Fitting a helical minibinder to the protease Prp

The site on Prp, a ribosomal-processing cysteine protease from Enterocloster, sets charged side chains beside aromatic and greasy ones on a surface of strands and loops. A binder must bury the nonpolar groups without stranding the charges away from water. All structures and outcomes here are model predictions, untested by experiment.

Target: MTHIYITNGMGYARVKIEGHAGYGAANHLPEGHDLVCASVSILGQTAMQIAIDMESEKKVSIAQMTCTPGLIDLRILPKSAHAKELQDKIEAIRTGFEILSSTFSDYVKMGWGHRQIKSGMVYPDGKCLALGKDREI

Starting binder, the initial running best: MSLEEAKQAFLDLLEAFVEEGAMPSEEFRQEMLEALDEVESADEVVDLVYILGVGQSREALDLMVEYVQTGSLEAYRRVREILRNQ

Predicted starting complex, target first:
């Protein structure tokens, strides 16, 4: 089973992908034919590449990027001016995992308690409720 | 740290934000409390710390995470000092 935990709001994003789907084994497929594992892997790699690209453009700071067998754990801190861009990009990743979870519900689970934290109590212009100041990157 | 210890540490941070005048609004405080009731692990409490710390310096945020992860009273005292001096 693969568990997906996504927090996506203005000012903070997290993508955690944990465990193996087990689709290939459960369906008696040859090694390397696990379509669910492949689909999870490309979404996870895309999320990491988004973070890397945006950090290279000085739009975000990567607070955590763990990538080991059976675990991706990514925490991203955007500048307020780029928080909307990050939110929209991570929302596309979240949508991809929703499709996998809906299609392969025995192999991919979205983490409920993490899916919708209303960190978007920030104003629509990307500013946090508390401040309008950027984090230092 | 156990889930219960992490939750208490987060409540301590919420109280510190109120007392030092750093809490964005009562509505935000209530949202944090509702989210805290839904978490199932200490790791999820850390996500709430990152949300609470939006708009804080990276130093303050890292100390808040340290407090929730370890219970370090020195980290907690330093967070309060930073909040007080804003």
């Amino acid at each position: 089973m693969t568990h997906i935990y996504i927090t996506n709001g203005m000012g903070y994003a997290r993508v955690k992908i944990e465990g193996h789907a087990g689709y290939g084994a459960a369906n008696h497929l040859p090694e390397g034919h696990d379509l669910v594992c492949a689909s999870v892997s490309i979404l996870g790699q895309t999320a990491m590449q988004i973070a890397i690209d945006m950090e290279s453009e000085k739009k975000v700071s990567i607070a955590q990027m763990t990538c080991t067998p059976g675990l991706i754990d990514l925490r991203i801190l955007p500048k307020s001016a780029h928080a909307k861009e990050l939110q929209d990009k991570i929302e596309a990743i979240r949508t991809g995992f929703e499709i996998l979870s809906s299609t392969f519900s025995d192999y991919v689970k979205m983490g409920w308690g993490h899916r919708q934290i209303k960190s978007g109590m920030v104003y629509p212009d990307g500013k946090c409720l508390a401040l309008g100041k950027d984090r230092e990157i | 740290m156990s889930l219960e210890e992490a939750k208490q540490a987060f409540l301590d941070l919420l109280e510190a934000f109120v007392e030092e005048g750093a809490m964005p609004s009562e509505e935000f405080r209530q949202e944090m409390l509702e989210a805290l009731d839904e978490v199932e692990s200490a790791d999820e409490v850390v996500d709430l710390v990152y949300i609470l710390g939006v708009g804080q310096s990276r130093e303050a945020l890292d100390l808040m995470v340290e407090y929730v992860q370890t219970g370090s009273l020195e980290a907690y005292r330093r967070v309060r000092e930073i909040l007080r001096n804003q």

Mutations are always in the binder, and target residues are marked as such.

Step 1. Tyrosine 50 to phenylalanine, arginine 58 to lysine and leucine 61 to lysine alter helices 3 and 4. Tyr50 lies against target Tyr12, Arg75 and Leu77, Arg58 hydrogen-bonds to target Ser61, and Leu61 touches target Leu77 and Arg135. With these mutations, the binder is expected to bind less tightly. Neither lysine finds a lasting partner and Phe50 leaves target Arg75, so reduced packing is a likely cause.

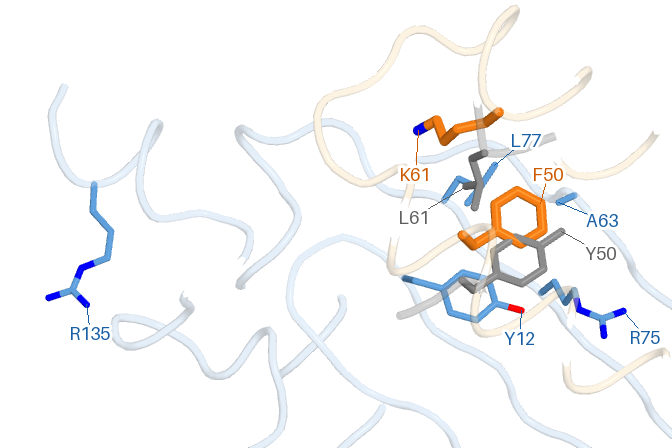
Tyrosine 50 to phenylalanine and leucine 61 to lysine near target Tyr12, Arg75 and Leu77, with old side chains gray, new ones orange and target residues blue. In every panel, a dashed line is a polar contact in that particular model; the text follows the consensus of the predictions, so the two can differ.

Step 2. Valine 54 to proline changes a loop residue resting on target Gly11, alongside leucine 61 to proline and, away from the interface, leucine 73 to glutamate. The predicted bottom line: poorer binding. None of the replacements holds a contact, and proline, lacking a backbone NH, may distort helix 4.

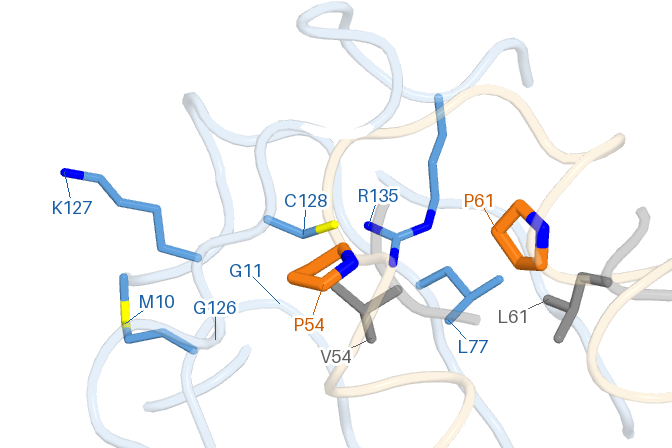
Valine 54 to proline and leucine 61 to proline near target Gly11, Leu77 and Arg135.

Step 3. Glutamate 31 to methionine, glutamate 44 to methionine and arginine 58 to serine come together. Glu31 grazes target Met121, Glu44 has no stable partner, and Arg58 bonds to target Ser61. Predicted binding is on par with that of the running best, which stays. Met31 packs against target Met121 and Met44 against target Tyr5 and Trp112, perhaps offsetting the contacts lost at 58.

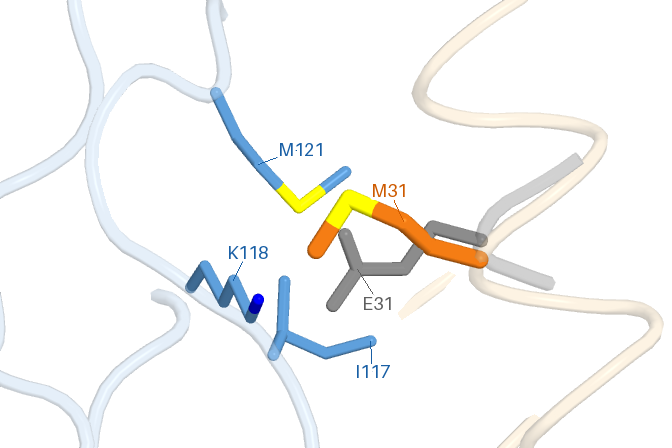
Glutamate 31 to methionine near target Ile117, Lys118 and Met121.

Step 4. Helix 3 takes glutamate 44 to aspartate, aspartate 47 to proline and tyrosine 50 to histidine. Asp47, next to the Tyr50 patch, hydrogen-bonds to target Tyr12 and forms salt bridges with target Arg14 and Arg75. The modelled hold on the target loosens sharply, and no reliable pose emerges. Proline probably both removes a useful charge and disrupts the helix.

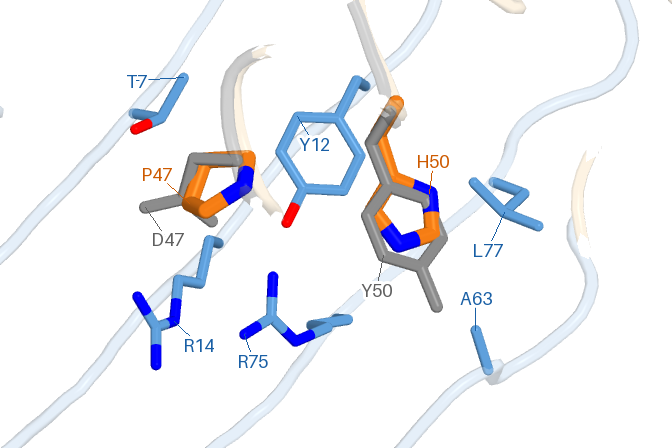
Aspartate 47 to proline and tyrosine 50 to histidine, laid onto the earlier pose near target Tyr12, Arg14 and Arg75.

Step 5. Proline 24 to valine changes a loop contact with target Leu129, while tyrosine 50 to tryptophan and leucine 61 to phenylalanine enlarge the residues on target Leu77. The set is expected to weaken binding. Trp50 adds target Ala63, but Phe61 disengages and binder Asp43 loses its salt bridges to target Lys16 and Arg75. The extra bulk may push the binder out of register.

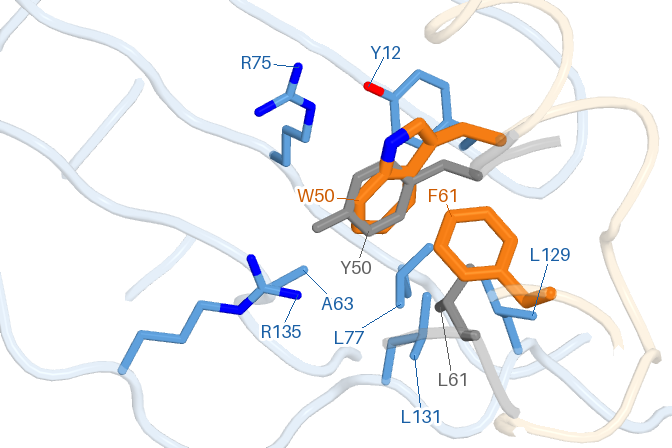
Tyrosine 50 to tryptophan and leucine 61 to phenylalanine near target Tyr12, Ala63 and Leu77.

Step 6. Glutamate 31 to phenylalanine and glutamate 44 to aspartate, both at loosely engaged positions, accompany aspartate 47 to arginine at the salt bridges. The predicted outcome against the running best is a large loss, with no dependable pose. Arg47 would face target Arg14 and Arg75, making repulsion a plausible cause.

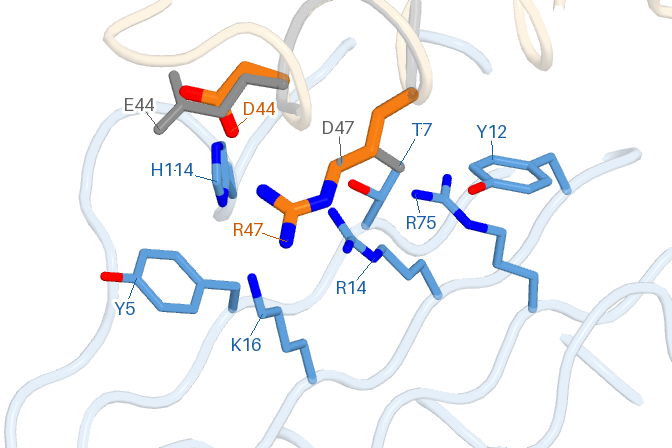
Aspartate 47 to arginine and glutamate 44 to aspartate, laid onto the earlier pose near target Tyr5, Arg14 and Arg75.

Step 7. The mutations are glutamate 27 to lysine, tyrosine 50 to histidine and valine 54 to asparagine. Glu27 brushes target Met121, Tyr50 covers target Tyr12, Arg75 and Leu77, and Val54 meets target Gly11. The binder is expected to bind more tightly and becomes the running best. Lys27 is unengaged and His50 keeps those packing partners, while Asn54 hydrogen-bonds to the backbone of target Gly11 and Pro78. Its amide may help by satisfying backbone groups that valine cannot.

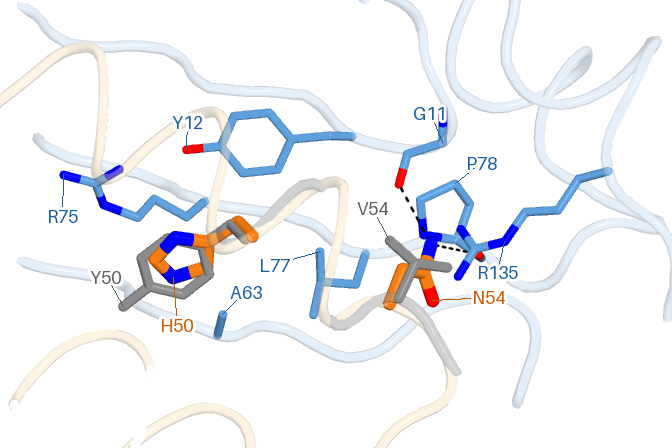
Valine 54 to asparagine and tyrosine 50 to histidine near target Gly11, Tyr12 and Pro78, with the old binder laid onto the new pose.

Step 8. Proline 24 to isoleucine, phenylalanine 28 to methionine and glutamate 38 to tyrosine follow. Of the old residues, only Phe28 now has a steady partner, target Leu131. The computed bottom line: poorer binding. Tyr38 reaches target Tyr123 and Lys127, which apparently does not make up for Met28 losing contact.

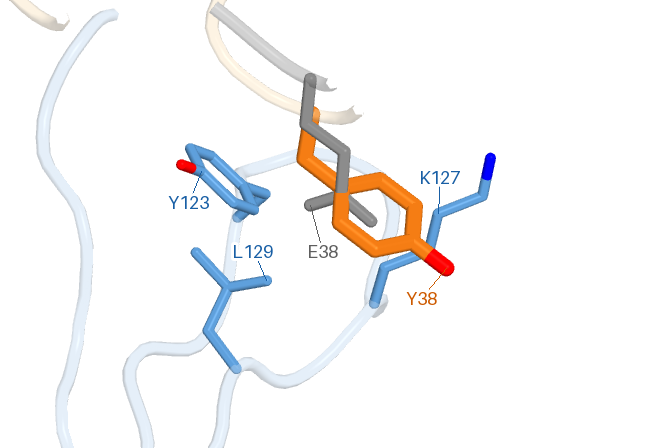
Glutamate 38 to tyrosine near target Tyr123, Lys127 and Leu129.

Step 9. Glutamate 38 to arginine changes an unengaged helix 2 position, with histidine 50 to tyrosine on the target's Leu77 patch and isoleucine 51 to methionine against target Met10 and Tyr12. Predicted binding is better than that of the running best, and all three carry forward. Arg38 packs against target Tyr123, Tyr50 adds target Ala63, and Met51 keeps its partners. Binder Met32 also reaches target Met10, suggesting that broader packing drives the gain.

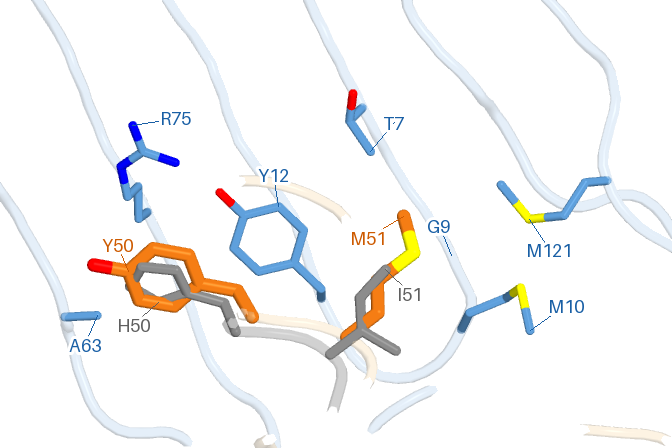
Histidine 50 to tyrosine and isoleucine 51 to methionine near target Met10, Tyr12 and Ala63.

Step 10. Glutamate 40 to leucine, glutamate 44 to valine and aspartate 47 to tyrosine replace three acids. Glu40 skims target Trp112, Glu44 rests on target Tyr5, and Asp47 bonds to target Tyr5, Tyr12, Arg14 and Arg75. The predicted hold loosens greatly, leaving no trustworthy pose. Losing the Asp47 carboxylate would explain this and steps 4 and 6, though position 44 changes each time too.

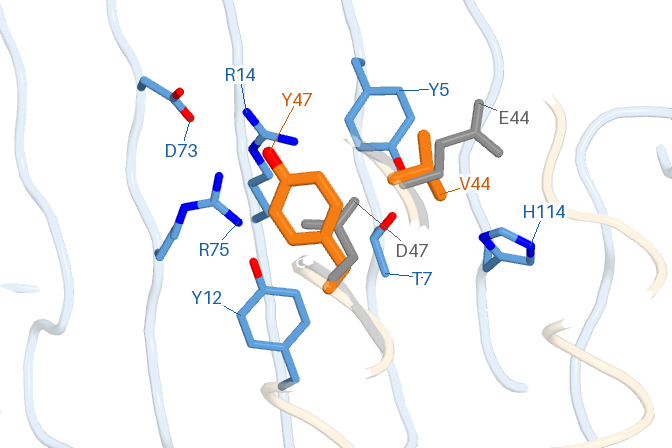
Aspartate 47 to tyrosine and glutamate 44 to valine, laid onto the earlier pose near target Tyr5, Arg14 and Arg75.

Step 11. Arginine 38 to methionine, valine 46 to serine and asparagine 54 to glutamine alter residues that respectively touch target Tyr123, graze target Arg75 and bond to the target backbone. They are expected to weaken binding substantially. Met38 leaves target Tyr123, Gln54 bonds to the backbone of target Met10 instead, and binder Glu31 and Met32 slip off that methionine. The longer amide may displace the binder.

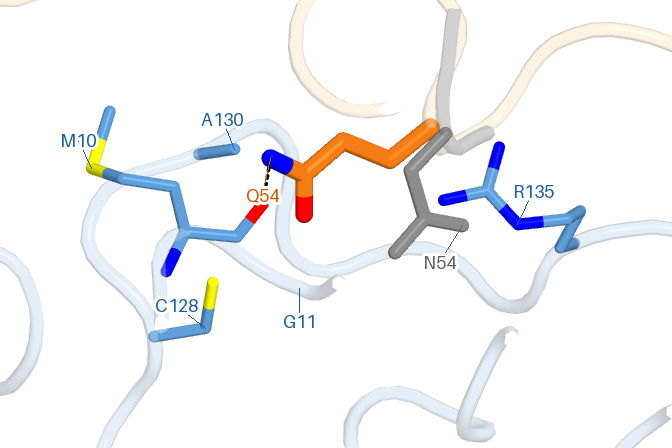
Asparagine 54 to glutamine near target Met10 and Gly11, with the old binder laid onto the new pose.

Step 12. Glutamine 30 to alanine, at a noncontacting position, joins arginine 38 to glutamate and asparagine 54 to glycine, which revisit the contacts with target Tyr123 and the target backbone. Against the running best, the computed outcome is a heavy loss. No new residue engages, and helix 2 again loses packing on target Met10. Positions 38 and 54 plausibly steady the pose, but these steps cannot separate their roles.

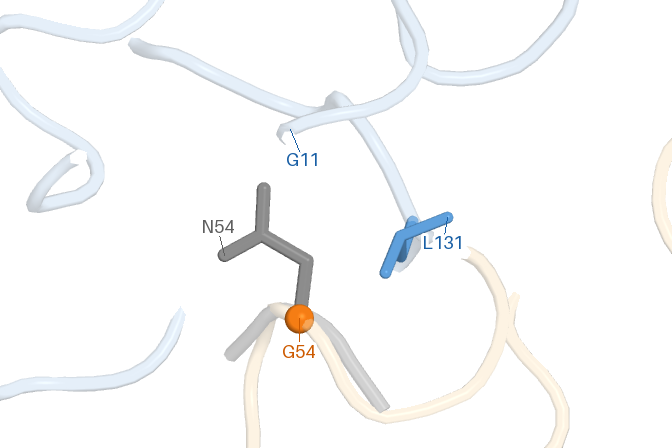
Asparagine 54 to glycine near target Gly11 and Leu131, with the old binder laid onto the new pose.

Step 13. Helix 3 takes aspartate 43 to glutamate, glutamate 44 to aspartate and methionine 51 to leucine. Asp43 pairs with target Arg14 and Arg75, Glu44 touches target Tyr5, and Met51 contacts target Met10 and Tyr12. The binder is expected to bind far less tightly. In a different pose, Glu43 trades target Arg75 for Lys16, Asp44 leaves target Tyr5, and Leu51 leaves target Met10. Length and shape seem to matter even when charge is conserved.

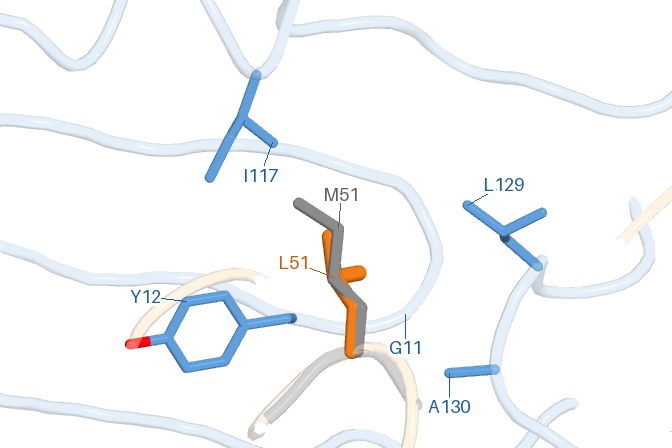
Methionine 51 to leucine near target Gly11, Tyr12 and Ile117, with the old binder laid onto the new pose.

Step 14. Leucine 14 to methionine lies outside the interface, while phenylalanine 28 to isoleucine and glutamate 31 to isoleucine change residues on target Met10. The predicted bottom line: improved binding, and a new running best. Both isoleucines keep that contact, and Ile31 adds target Met121 and Leu131 and a backbone hydrogen bond with target Tyr123. Binder Glu34 gains a salt bridge to target Lys127, although Asn54 loses its bond to target Gly11. A hydrocarbon probably suits this greasy patch better than a carboxylate.

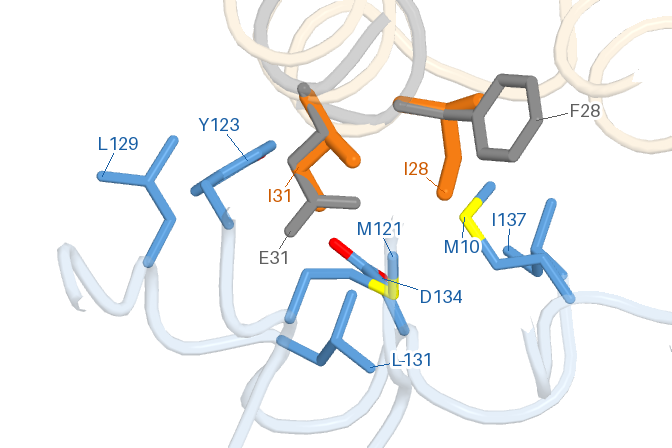
Glutamate 31 to isoleucine and phenylalanine 28 to isoleucine near target Met10, Met121 and Leu131, with the old binder laid onto the new pose.

Step 15. The mutations are glutamate 34 to aspartate, tyrosine 50 to phenylalanine and methionine 51 to alanine. Glu34 pairs with target Lys127, Tyr50 covers target Tyr12, Ala63 and Leu77, and Met51 contacts target Thr7, Met10, Tyr12 and His114. Predicted binding is much worse than that of the running best. Asp34 disengages, Phe50 leaves target Ala63 and Leu77, and Ala51 makes only glancing contact. The smaller side chains likely underfill the interface.

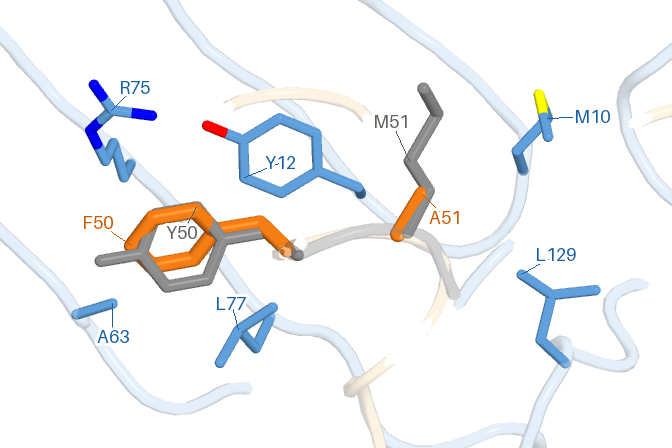
Tyrosine 50 to phenylalanine and methionine 51 to alanine near target Met10, Tyr12 and Leu77, with the old binder laid onto the new pose.

Step 16. Proline 24 to glutamate, lysine 27 to isoleucine and alanine 35 to glycine come together. Pro24 is unengaged, Lys27 brushes target Leu131, and Ala35 sits against target His114 and Tyr123. The modelled hold is essentially unchanged, so the running best stays. Ile27 packs against target Leu131 while Gly35 loses close contact, and the two may cancel.

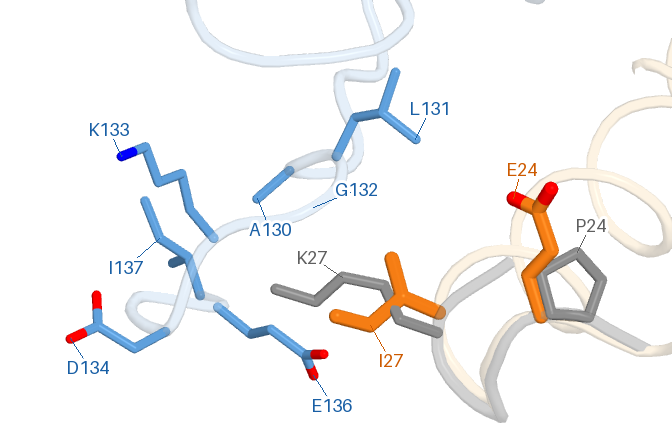
Lysine 27 to isoleucine and proline 24 to glutamate near target Ala130, Leu131 and Gly132.

The overall best is the step 14 design, which also inherits from steps 7 and 9. Its interface is modelled with confidence, and its predicted binding is far better than that of the starting binder.

Final binder: MSLEEAKQAFLDLMEAFVEEGAMPSEKIRQIMLEALDRVESADEVVDLVYMLGNGQSREALDLMVEYVQTGSLEAYRRVREILRNQ

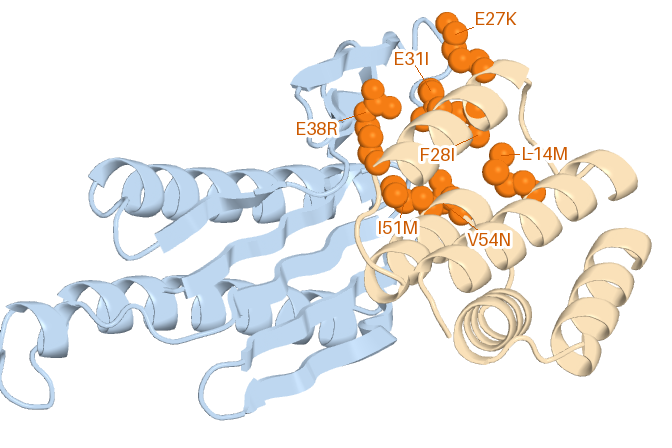
The final complex, with the target pale blue, the binder pale orange and side chains that differ from the start as orange spheres.

No mutation is tested alone, so this target's preferences are inferred. On helix 3, the predictions favor short acids at binder positions 43 and 47, facing target Arg14 and Arg75. They favor tyrosine at 50 over target Tyr12 and Leu77, though histidine is tolerated, followed by a long, flexible methionine at 51 and a short amide at loop position 54. On helix 2, they favor nonpolar residues at 28, 31 and 32 around target Met10, glutamate at 34 for target Lys127, and arginine at 38 for target Tyr123 and Asp125. They disfavor designs that replace Asp47, put proline in the contacting helices, or shorten Glu34, Glu44 or Met51.